# Designing a minibinder against a bacterial acyltransferase

The target is a bacterial acyltransferase, or possibly one domain of it.

Target sequence: MEFINPSNISIGDNVVINKKVLLDGRGGKLVIGNNVDIAQEVNIWTLEHDVNDNMHKEKPGDVIIEDFVWIASRVTILPGVKIGKGAVVACGAVVTKDVPSLSIVGGIPARIIGYRKNNLSYKLDYSPWFQ

Starting minibinder sequence: DDWWIIEINDRAMIWKTQEKALEALKEMQDYFRSKGYEIEYLTDEEDEKAFEVNGQEVRFRRYQ

Predicted starting complex, target first:
């Protein structure tokens, strides 16, 4: 996993991070809650560049990942996005806008494709790694 | 702004405090012992531990 400017990154408890995950704190605060599961090759950006600027100037934004969020493999999160409590982001999605709590989003750009039926009473732990 | 991590292969779990990470480590080791595995420490320092279990290296450390 890689942290860019970690002084702007806050991570809660019981957070699982898989290989080749990138967490970017350069453009703003990245806040990750508790019981968040981040699969492999996920990139979370707080900084992008303005396509409408001839010099490609920086375009910052905070990112908030609330509790019990599950982000599947190869997802990209763009600056300024809030992912609501218990939301699921499907494999390969590019998230450009806020994701409502308990929603399931997918695609490029990500859209709601369903809703999670879970009471969010679990605690992420090591057990799945050894079963 | 230090985090505490337990790493196994290419996965990590993260906690805000050493106390919570140590609780999780103890639970993990108790689980392995209950399955009949032996835990062999490679390093056992206050702020860094590494051990081998079932052919896998487990590393506990502060992330800075």
């Amino acid at each position: 996993m890689e942290f860019i400017n970690p002084s702007n990154i806050s991570i809660g408890d019981n957070v699982v991070i898989n290989k080749k995950v990138l967490l970017d704190g350069r453009g703003g605060k990245l806040v990750i809650g508790n019981n968040v599961d981040i699969a492999q090759e996920v990139n979370i950006w707080t900084l992008e560049h303005d396509v409408n600027d001839n010099m490609h100037k920086e375009k910052p934004g905070d990112v908030i990942i609330e509790d019990f969020v599950w982000i599947a493999s190869r997802v990209t999160i763009l600056p300024g996005v809030k992912i609501g409590k218990g939301a699921v982001v499907a494999c390969g999605a590019v998230v450009t806008k806020d994701v409502p709590s308990l929603s399931i989003v997918g695609g490029i750009p990500a859209r709601i494709i369903g809703y999670r039926k879970n009471n969010l009473s679990y605690k992420l732990d090591y057990s799945p790694w050894f079963q | 702004d230090d985090w505490w991590i337990i790493e196994i292969n290419d996965r990590a779990m993260i906690w805000k405090t050493q106390e919570k990470a140590l609780e999780a480590l103890k639970e993990m080791q108790d689980y392995f012992r209950s399955k009949g595995y032996e835990i062999e420490y490679l390093t056992d320092e206050e702020d860094e531990k590494a051990f081998e279990v079932n052919g896998q290296e487990v590393r506990f450390r502060r992330y800075q």

All structures and binding changes described here are computer predictions, not laboratory measurements.

## Trial 1: Phe32Ala

What happens when Phe32Ala removes an aromatic ring from the binder's first helix?

Result: Predicted binding is about level with the reference, meaning the best design so far, here the starting one. Alanine still reaches target Phe130, as phenylalanine did, and binder Met28 now touches that residue too. The ring appears dispensable, perhaps because neighbors compensate. The reference stays.

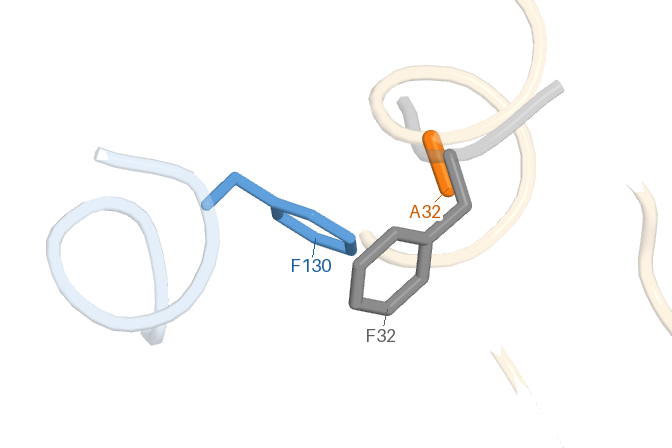
Phe32Ala is shown beside target Phe130, with the old side chain in gray, the new one in orange and target residues in blue. The close-ups each come from a single predicted structure, whose polar contacts are dashed; a bond that most other predictions lack is treated as absent in the text.

## Trial 2: Lys16Arg

How does Lys16Arg, which keeps a positive charge in the loop after the binder's second strand, compare?

Result: The predicted effect is neutral, and lysine stays. Both residues lie against target Gly12 and Asp13 and form a hydrogen bond to Asp13 involving the backbone. Arginine adds a hydrogen bond to target Asn34, but binder Ile14 loses target Met1 and binder Glu27 loses target Tyr126.

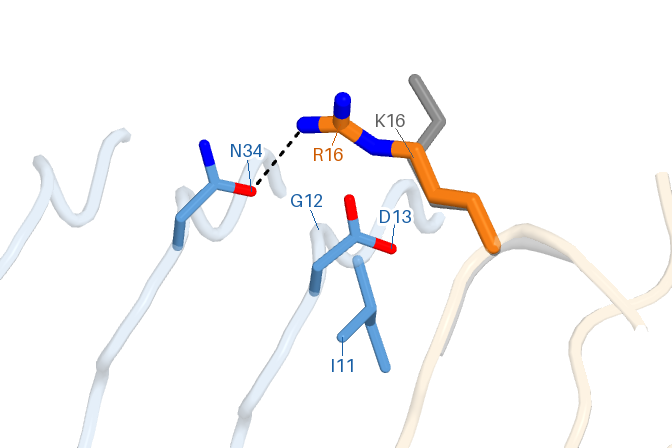
Lys16Arg is shown with target Ile11, Gly12, Asp13 and Asn34.

## Trial 3: Tyr31Phe

Tyr31Phe removes a hydroxyl group from the binder's first helix. What follows?

Result: There is no clear predicted change, so the replacement is dropped. Tyrosine rests against target Tyr126, whereas phenylalanine only grazes target Phe130. Binder Arg11 also loses its hydrogen bond to target Asn18. Neither original contact seems essential.

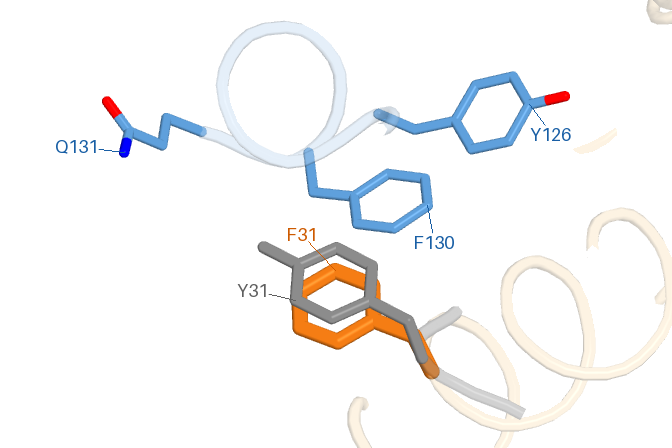
Tyr31Phe is shown with target Tyr126, Phe130 and Gln131.

## Trial 4: Ile5Leu

Does Ile5Leu, which moves a side-chain branch in the binder's first strand, make a difference?

Result: The prediction hardly moves, and isoleucine remains. Leucine makes fuller contact with target Met1, which isoleucine only brushes. Binder Ile14 and Tyr63 both lose that methionine, however, so hydrophobic contact may simply be redistributed.

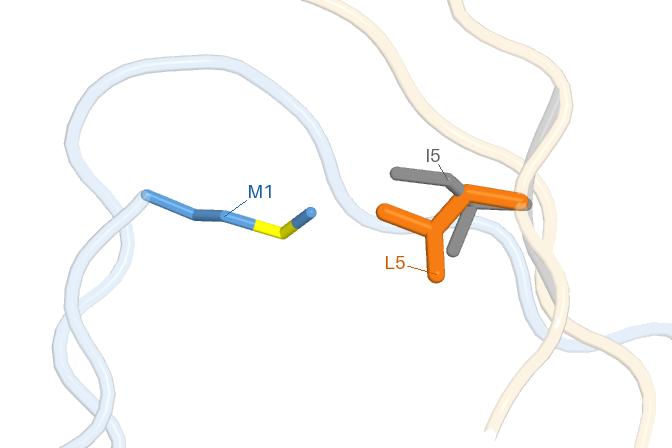
Ile5Leu is shown next to target Met1.

## Trial 5: Phe32Tyr

What does Phe32Tyr do by adding a hydroxyl group to this helical ring?

Result: The predicted effect is negligible, and the reference holds. Phenylalanine sits against target Phe130, while tyrosine has just a glancing contact with target Trp129. Binder Arg11 loses Trp129, and binder Glu27 comes near the like-charged target Asp125. As with alanine, the design seems to tolerate a change here.

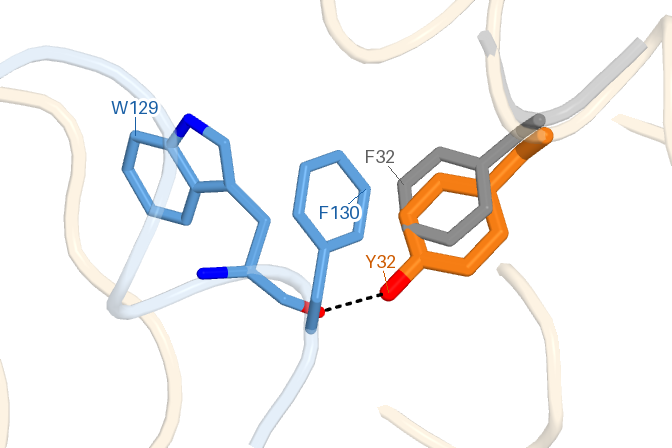
Phe32Tyr is shown with target Trp129 and Phe130.

## Trial 6: Arg11Val

In the binder's second strand, Arg11Val exchanges a long, charged side chain for a short, nonpolar one. How does the design fare?

Result: This is a predicted gain, and the variant becomes the reference. Arginine hydrogen-bonds to target Asn18 and touches target Trp129. Valine gives up both interactions but stays against Asn18 and meets target Tyr126, which binder Glu27 and Met28 no longer lie against.

Branched residues such as valine favor strand geometry, and this strand pairs with the target's backbone from Asn14 to Ile17. A steadier strand and a nonpolar partner for Tyr126 may outweigh the lost hydrogen bond.

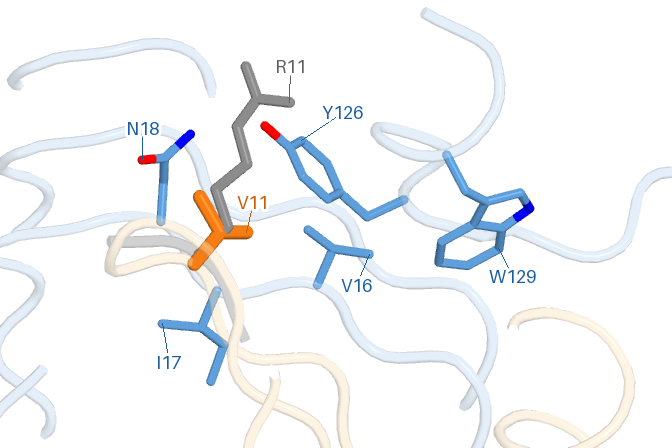
Arg11Val is shown with target Val16, Ile17, Asn18, Tyr126 and Trp129.

## Trial 7: Asp1Ser and Lys16Thr

What is the joint effect of Asp1Ser at the binder's N-terminus and Lys16Thr in the loop after its second strand?

Result: The predicted effect is positive, and both replacements enter the reference. Thr16 keeps lysine's contacts with target Gly12 and Asp13 and adds another hydrogen bond to Asp13, plausibly because its hydroxyl is held close to the backbone. Position 1 remains marginal: aspartate skims target Ile9 and Ser10, and serine skims Pro6 and Ile9. Binder Gln56 also gains target Phe130. Neither replacement is tested alone, so the credit cannot be divided.

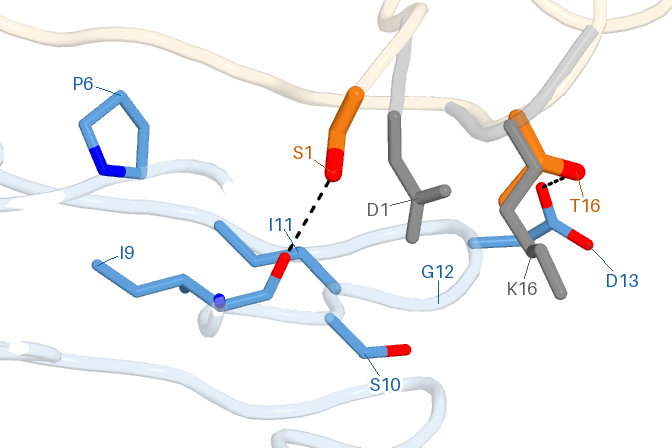
Asp1Ser and Lys16Thr are shown with target Pro6, Ile9, Ser10, Ile11, Gly12 and Asp13.

## Trial 8: Phe32Tyr

How does Phe32Tyr behave in a binder that now carries Ser1, Val11 and Thr16?

Result: Again there is neither a predicted gain nor a loss, and phenylalanine stays. Tyrosine gives up target Phe130 and finds no lasting partner. This reinforces the inference that contact from position 32 is optional.

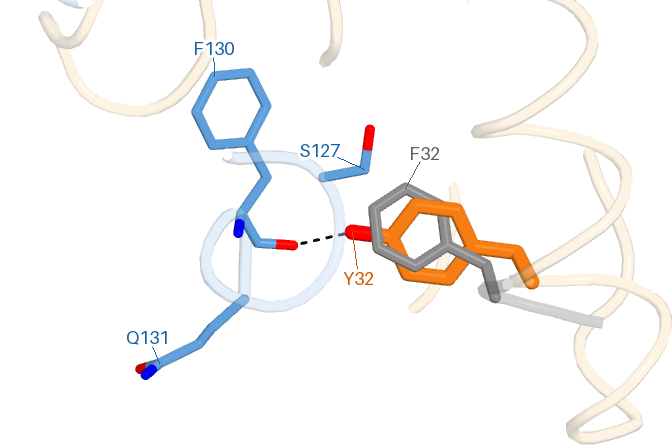
Phe32Tyr is shown with target Ser127, Phe130 and Gln131.

## Trial 9: Lys20Glu

Lys20Glu reverses a charge in the binder's first helix. What is the consequence?

Result: The predicted loss is large, and the replacement is rejected. Lysine lies against target Asp13 and forms a salt bridge with it. The glutamate variant cannot be placed on the target with confidence, so its contacts are unknown. A likely cause is that attraction to Asp13 turns into repulsion between two carboxylates.

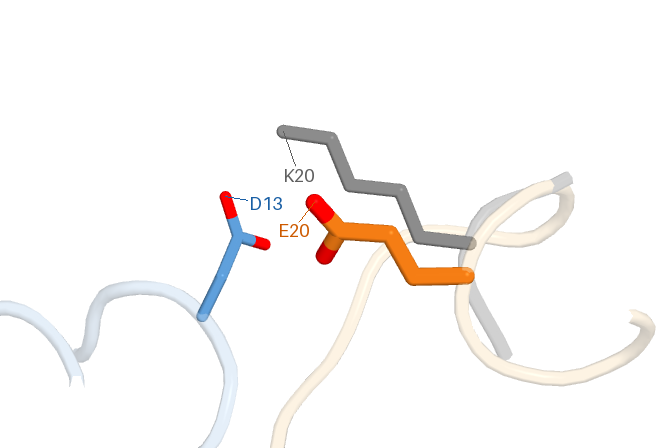
Lys20Glu is shown near target Asp13, with the variant overlaid on the earlier design's pose.

## Trial 10: Ala12Gly and Tyr31Arg

What comes of combining Ala12Gly in the binder's second strand with Tyr31Arg in its first helix?

Result: The net predicted effect is neutral, and the pair is not adopted. Glycine keeps alanine's backbone hydrogen bond with target Ile17 but loses its contact with target Met1. Tyr31 has no consistent partner in this reference, whereas arginine forms a salt bridge with target Asp125 and touches Phe130. A cost at one position could be masking a benefit at the other, but this trial alone cannot tell.

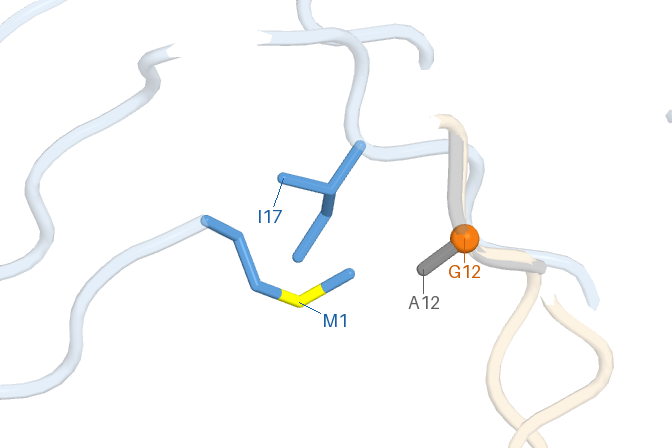
Ala12Gly is shown with target Met1 and Ile17.

## Trial 11: Ala12Leu

What if Ala12Leu puts a larger nonpolar side chain at the same strand position?

Result: A predicted gain makes this the new reference. Leucine, like alanine, touches target Met1 and shares a backbone hydrogen bond with target Ile17. Elsewhere, binder Ile14 loses Met1 and binder Gln56 loses target Phe130. These contacts do not explain the gain by themselves. Leucine may cover the methionine more fully or support the strand better.

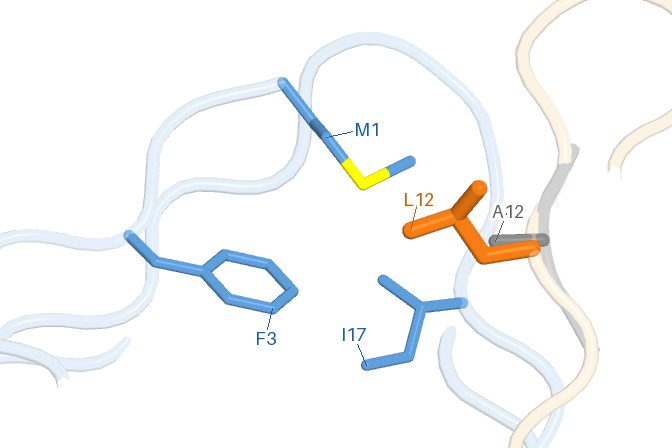
Ala12Leu is shown with target Met1, Phe3 and Ile17.

## Trial 12: Tyr31Arg

With Leu12 in place, what does the helical replacement Tyr31Arg do on its own?

Result: The predicted effect is positive, and Arg31 is carried forward. Tyrosine touches target Phe130 in this reference. Arginine preserves that contact and adds a salt bridge to target Asp125. Binder Lys35 also reaches Phe130, Gln56 reaches target Trp129, and Ser1 hydrogen-bonds to the backbone of target Ile9.

Arginine's long chain and charged tip plausibly suit a patch that is both aromatic and acidic, supplying a charge that tyrosine and phenylalanine lack. In trial 10, Gly12 may have canceled this benefit.

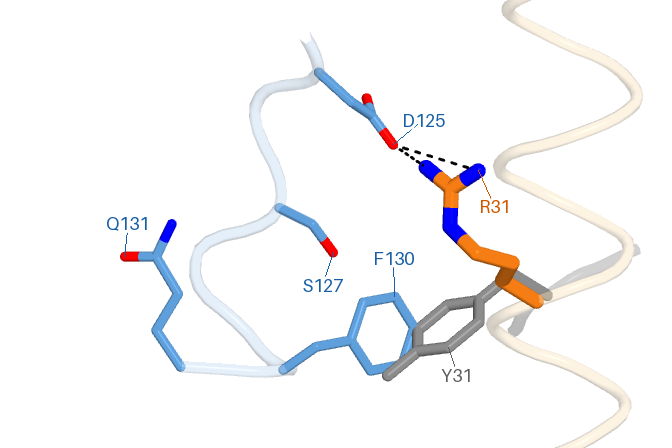
Tyr31Arg is shown with target Asp125, Ser127, Phe130 and Gln131.

## Trial 13: Leu12Ala

Now that the binder has Arg31, what happens if Leu12Ala restores the original strand residue?

Result: The reversal brings a predicted loss, so leucine stays. Alanine retains the contact with target Met1 and the backbone bond with Ile17. Binder Ile14 regains Met1, while binder Ile8 loses target Tyr126. Leucine is thus preferred with either residue tested alongside it at position 31, consistent with a benefit from its greater nonpolar bulk.

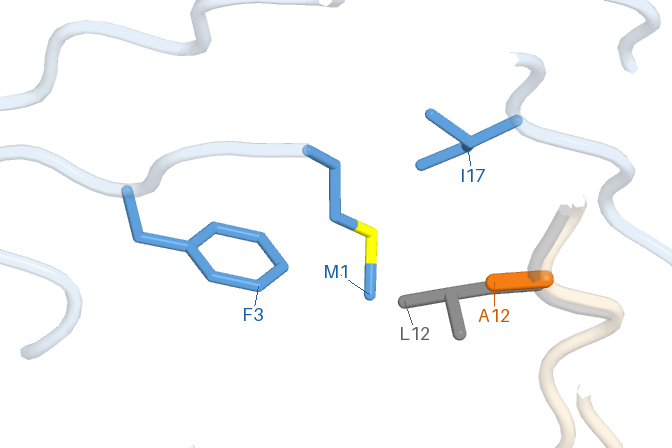
Leu12Ala is shown with target Met1, Phe3 and Ile17.

## Trial 14: Asn9Glu

Asn9Glu places a negative charge in the loop between the binder's first two strands. Does it matter?

Result: Predicted binding is essentially unchanged, and asparagine remains. Glutamate turns a faint contact with target Lys19 into a salt bridge. Such a pair may add little if water already solvates both charges well, so a new salt bridge does not guarantee a gain.

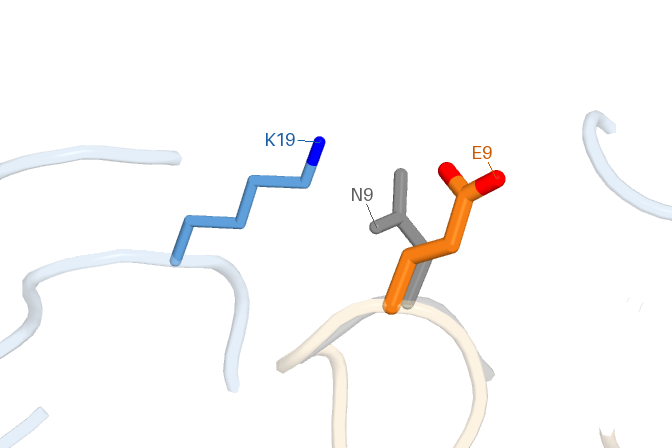
Asn9Glu is shown next to target Lys19.

## Trial 15: Phe32Pro

How does the binder's first helix respond to Phe32Pro?

Result: The predicted effect is negative, and the reference is retained. Phenylalanine touches target Trp129 and Phe130, while proline holds no persistent contact. Binder Arg31 also loses Phe130, and binder Ile8 trades target Tyr126 for Pro128.

Because alanine and tyrosine are tolerated in earlier designs, the missing ring is probably not the whole explanation. Proline lacks a backbone hydrogen-bond donor and may distort the helix that positions Arg31.

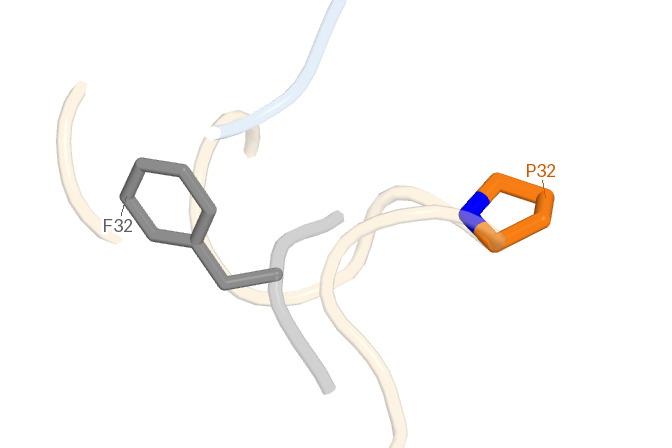
Phe32Pro is shown with the old binder overlaid on the new pose and no target residue near enough to draw.

## Trial 16: Glu46Lys

What does the charge reversal Glu46Lys do in a loop later in the binder's chain?

Result: It leaves the prediction about where it was and is not kept. Neither residue has a regular target partner, which probably explains why charge matters less here than at position 20. Binder Ser1 loses its hydrogen bond to the backbone of target Ile9 without evident cost.

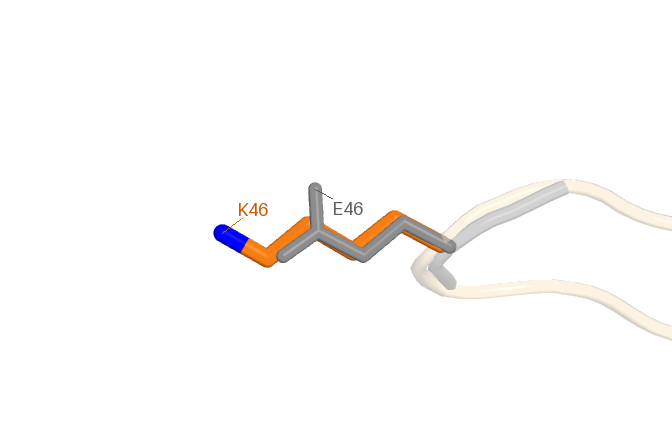
Glu46Lys is shown with no target residue near enough to draw.

## Trial 17: Lys35Arg

Does Lys35Arg, one positive residue for another in the binder's first helix, alter the outcome?

Result: The predicted effect is neutral, so lysine stays. Lysine leans against target Phe130, whereas arginine only just reaches it. This contact seems to contribute little.

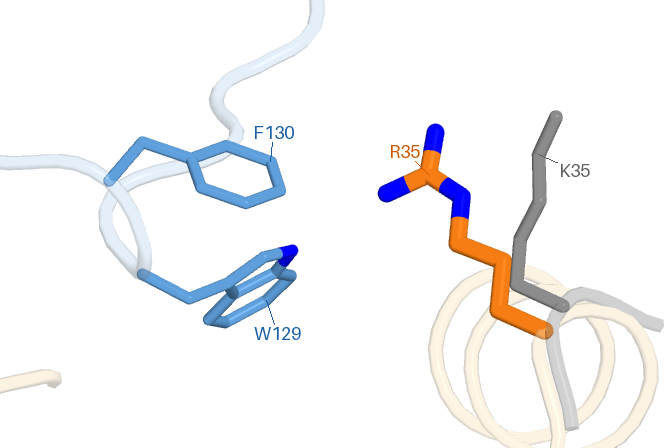
Lys35Arg is shown with target Trp129 and Phe130.

## Trial 18: Lys20Gly

What follows when Lys20Gly removes this helical side chain altogether?

Result: The outcome is a predicted loss, and Lys20 is retained. Glycine gives up both the close contact and the salt bridge with target Asp13, and binder Trp3 loses target Ser10. Glycine may also loosen the helix. The loss is smaller than with glutamate, fitting the idea that removing an attraction costs less than reversing it.

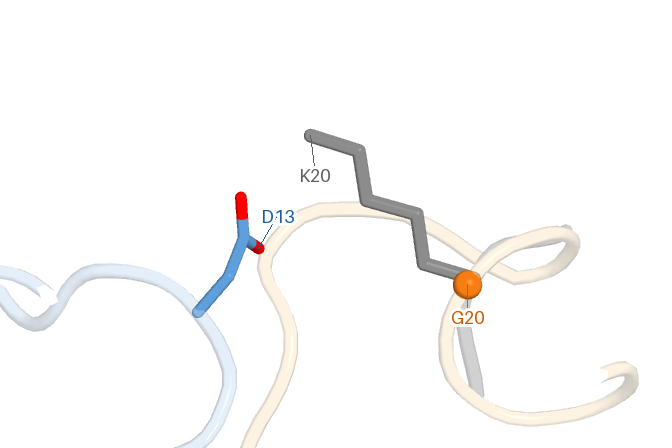
Lys20Gly is shown near target Asp13.

## The final design

The best design comes from trial 12 and carries Asp1Ser, Arg11Val, Ala12Leu, Lys16Thr and Tyr31Arg. It shows a large predicted gain over the start, and its interface is modelled with confidence.

Final sequence: SDWWIIEINDVLMIWTTQEKALEALKEMQDRFRSKGYEIEYLTDEEDEKAFEVNGQEVRFRRYQ

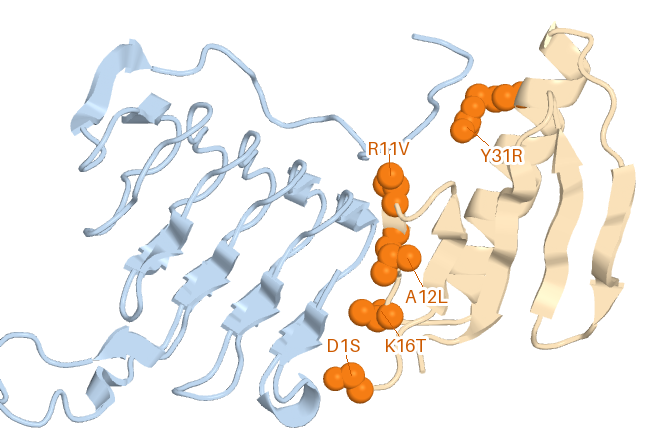
The whole final complex is shown with the target in pale blue, the binder in pale orange and the side chains that differ from the start as orange spheres.

## What this target wants from a binder

The predictions favor a binder strand paired with the target's backbone, with binder position 12 bonding to Ile17 and position 14 to Asn14 and Val15. Along it, they prefer compact, nonpolar valine at 11, against target Asn18, Lys19 and Tyr126, and the larger leucine at 12, against target Met1. Binder Trp3, Ile8 and Ile14 supply further hydrophobic contact, though none is varied here.

Two target aspartates appear to reward positive partners on the binder's helix: Lys20 for Asp13, and Arg31 for Asp125, with the arginine also touching Phe130. Binder Thr16 adds hydrogen bonding to Asp13, but its predicted benefit is shown only together with Ser1.

The predictions argue most strongly against a negative charge at binder position 20, and also against glycine there, proline at 32 and shrinking Leu12 to alanine. The replacements tried at 5, 9, 35 and 46 make little predicted difference, as do alanine and tyrosine at 32.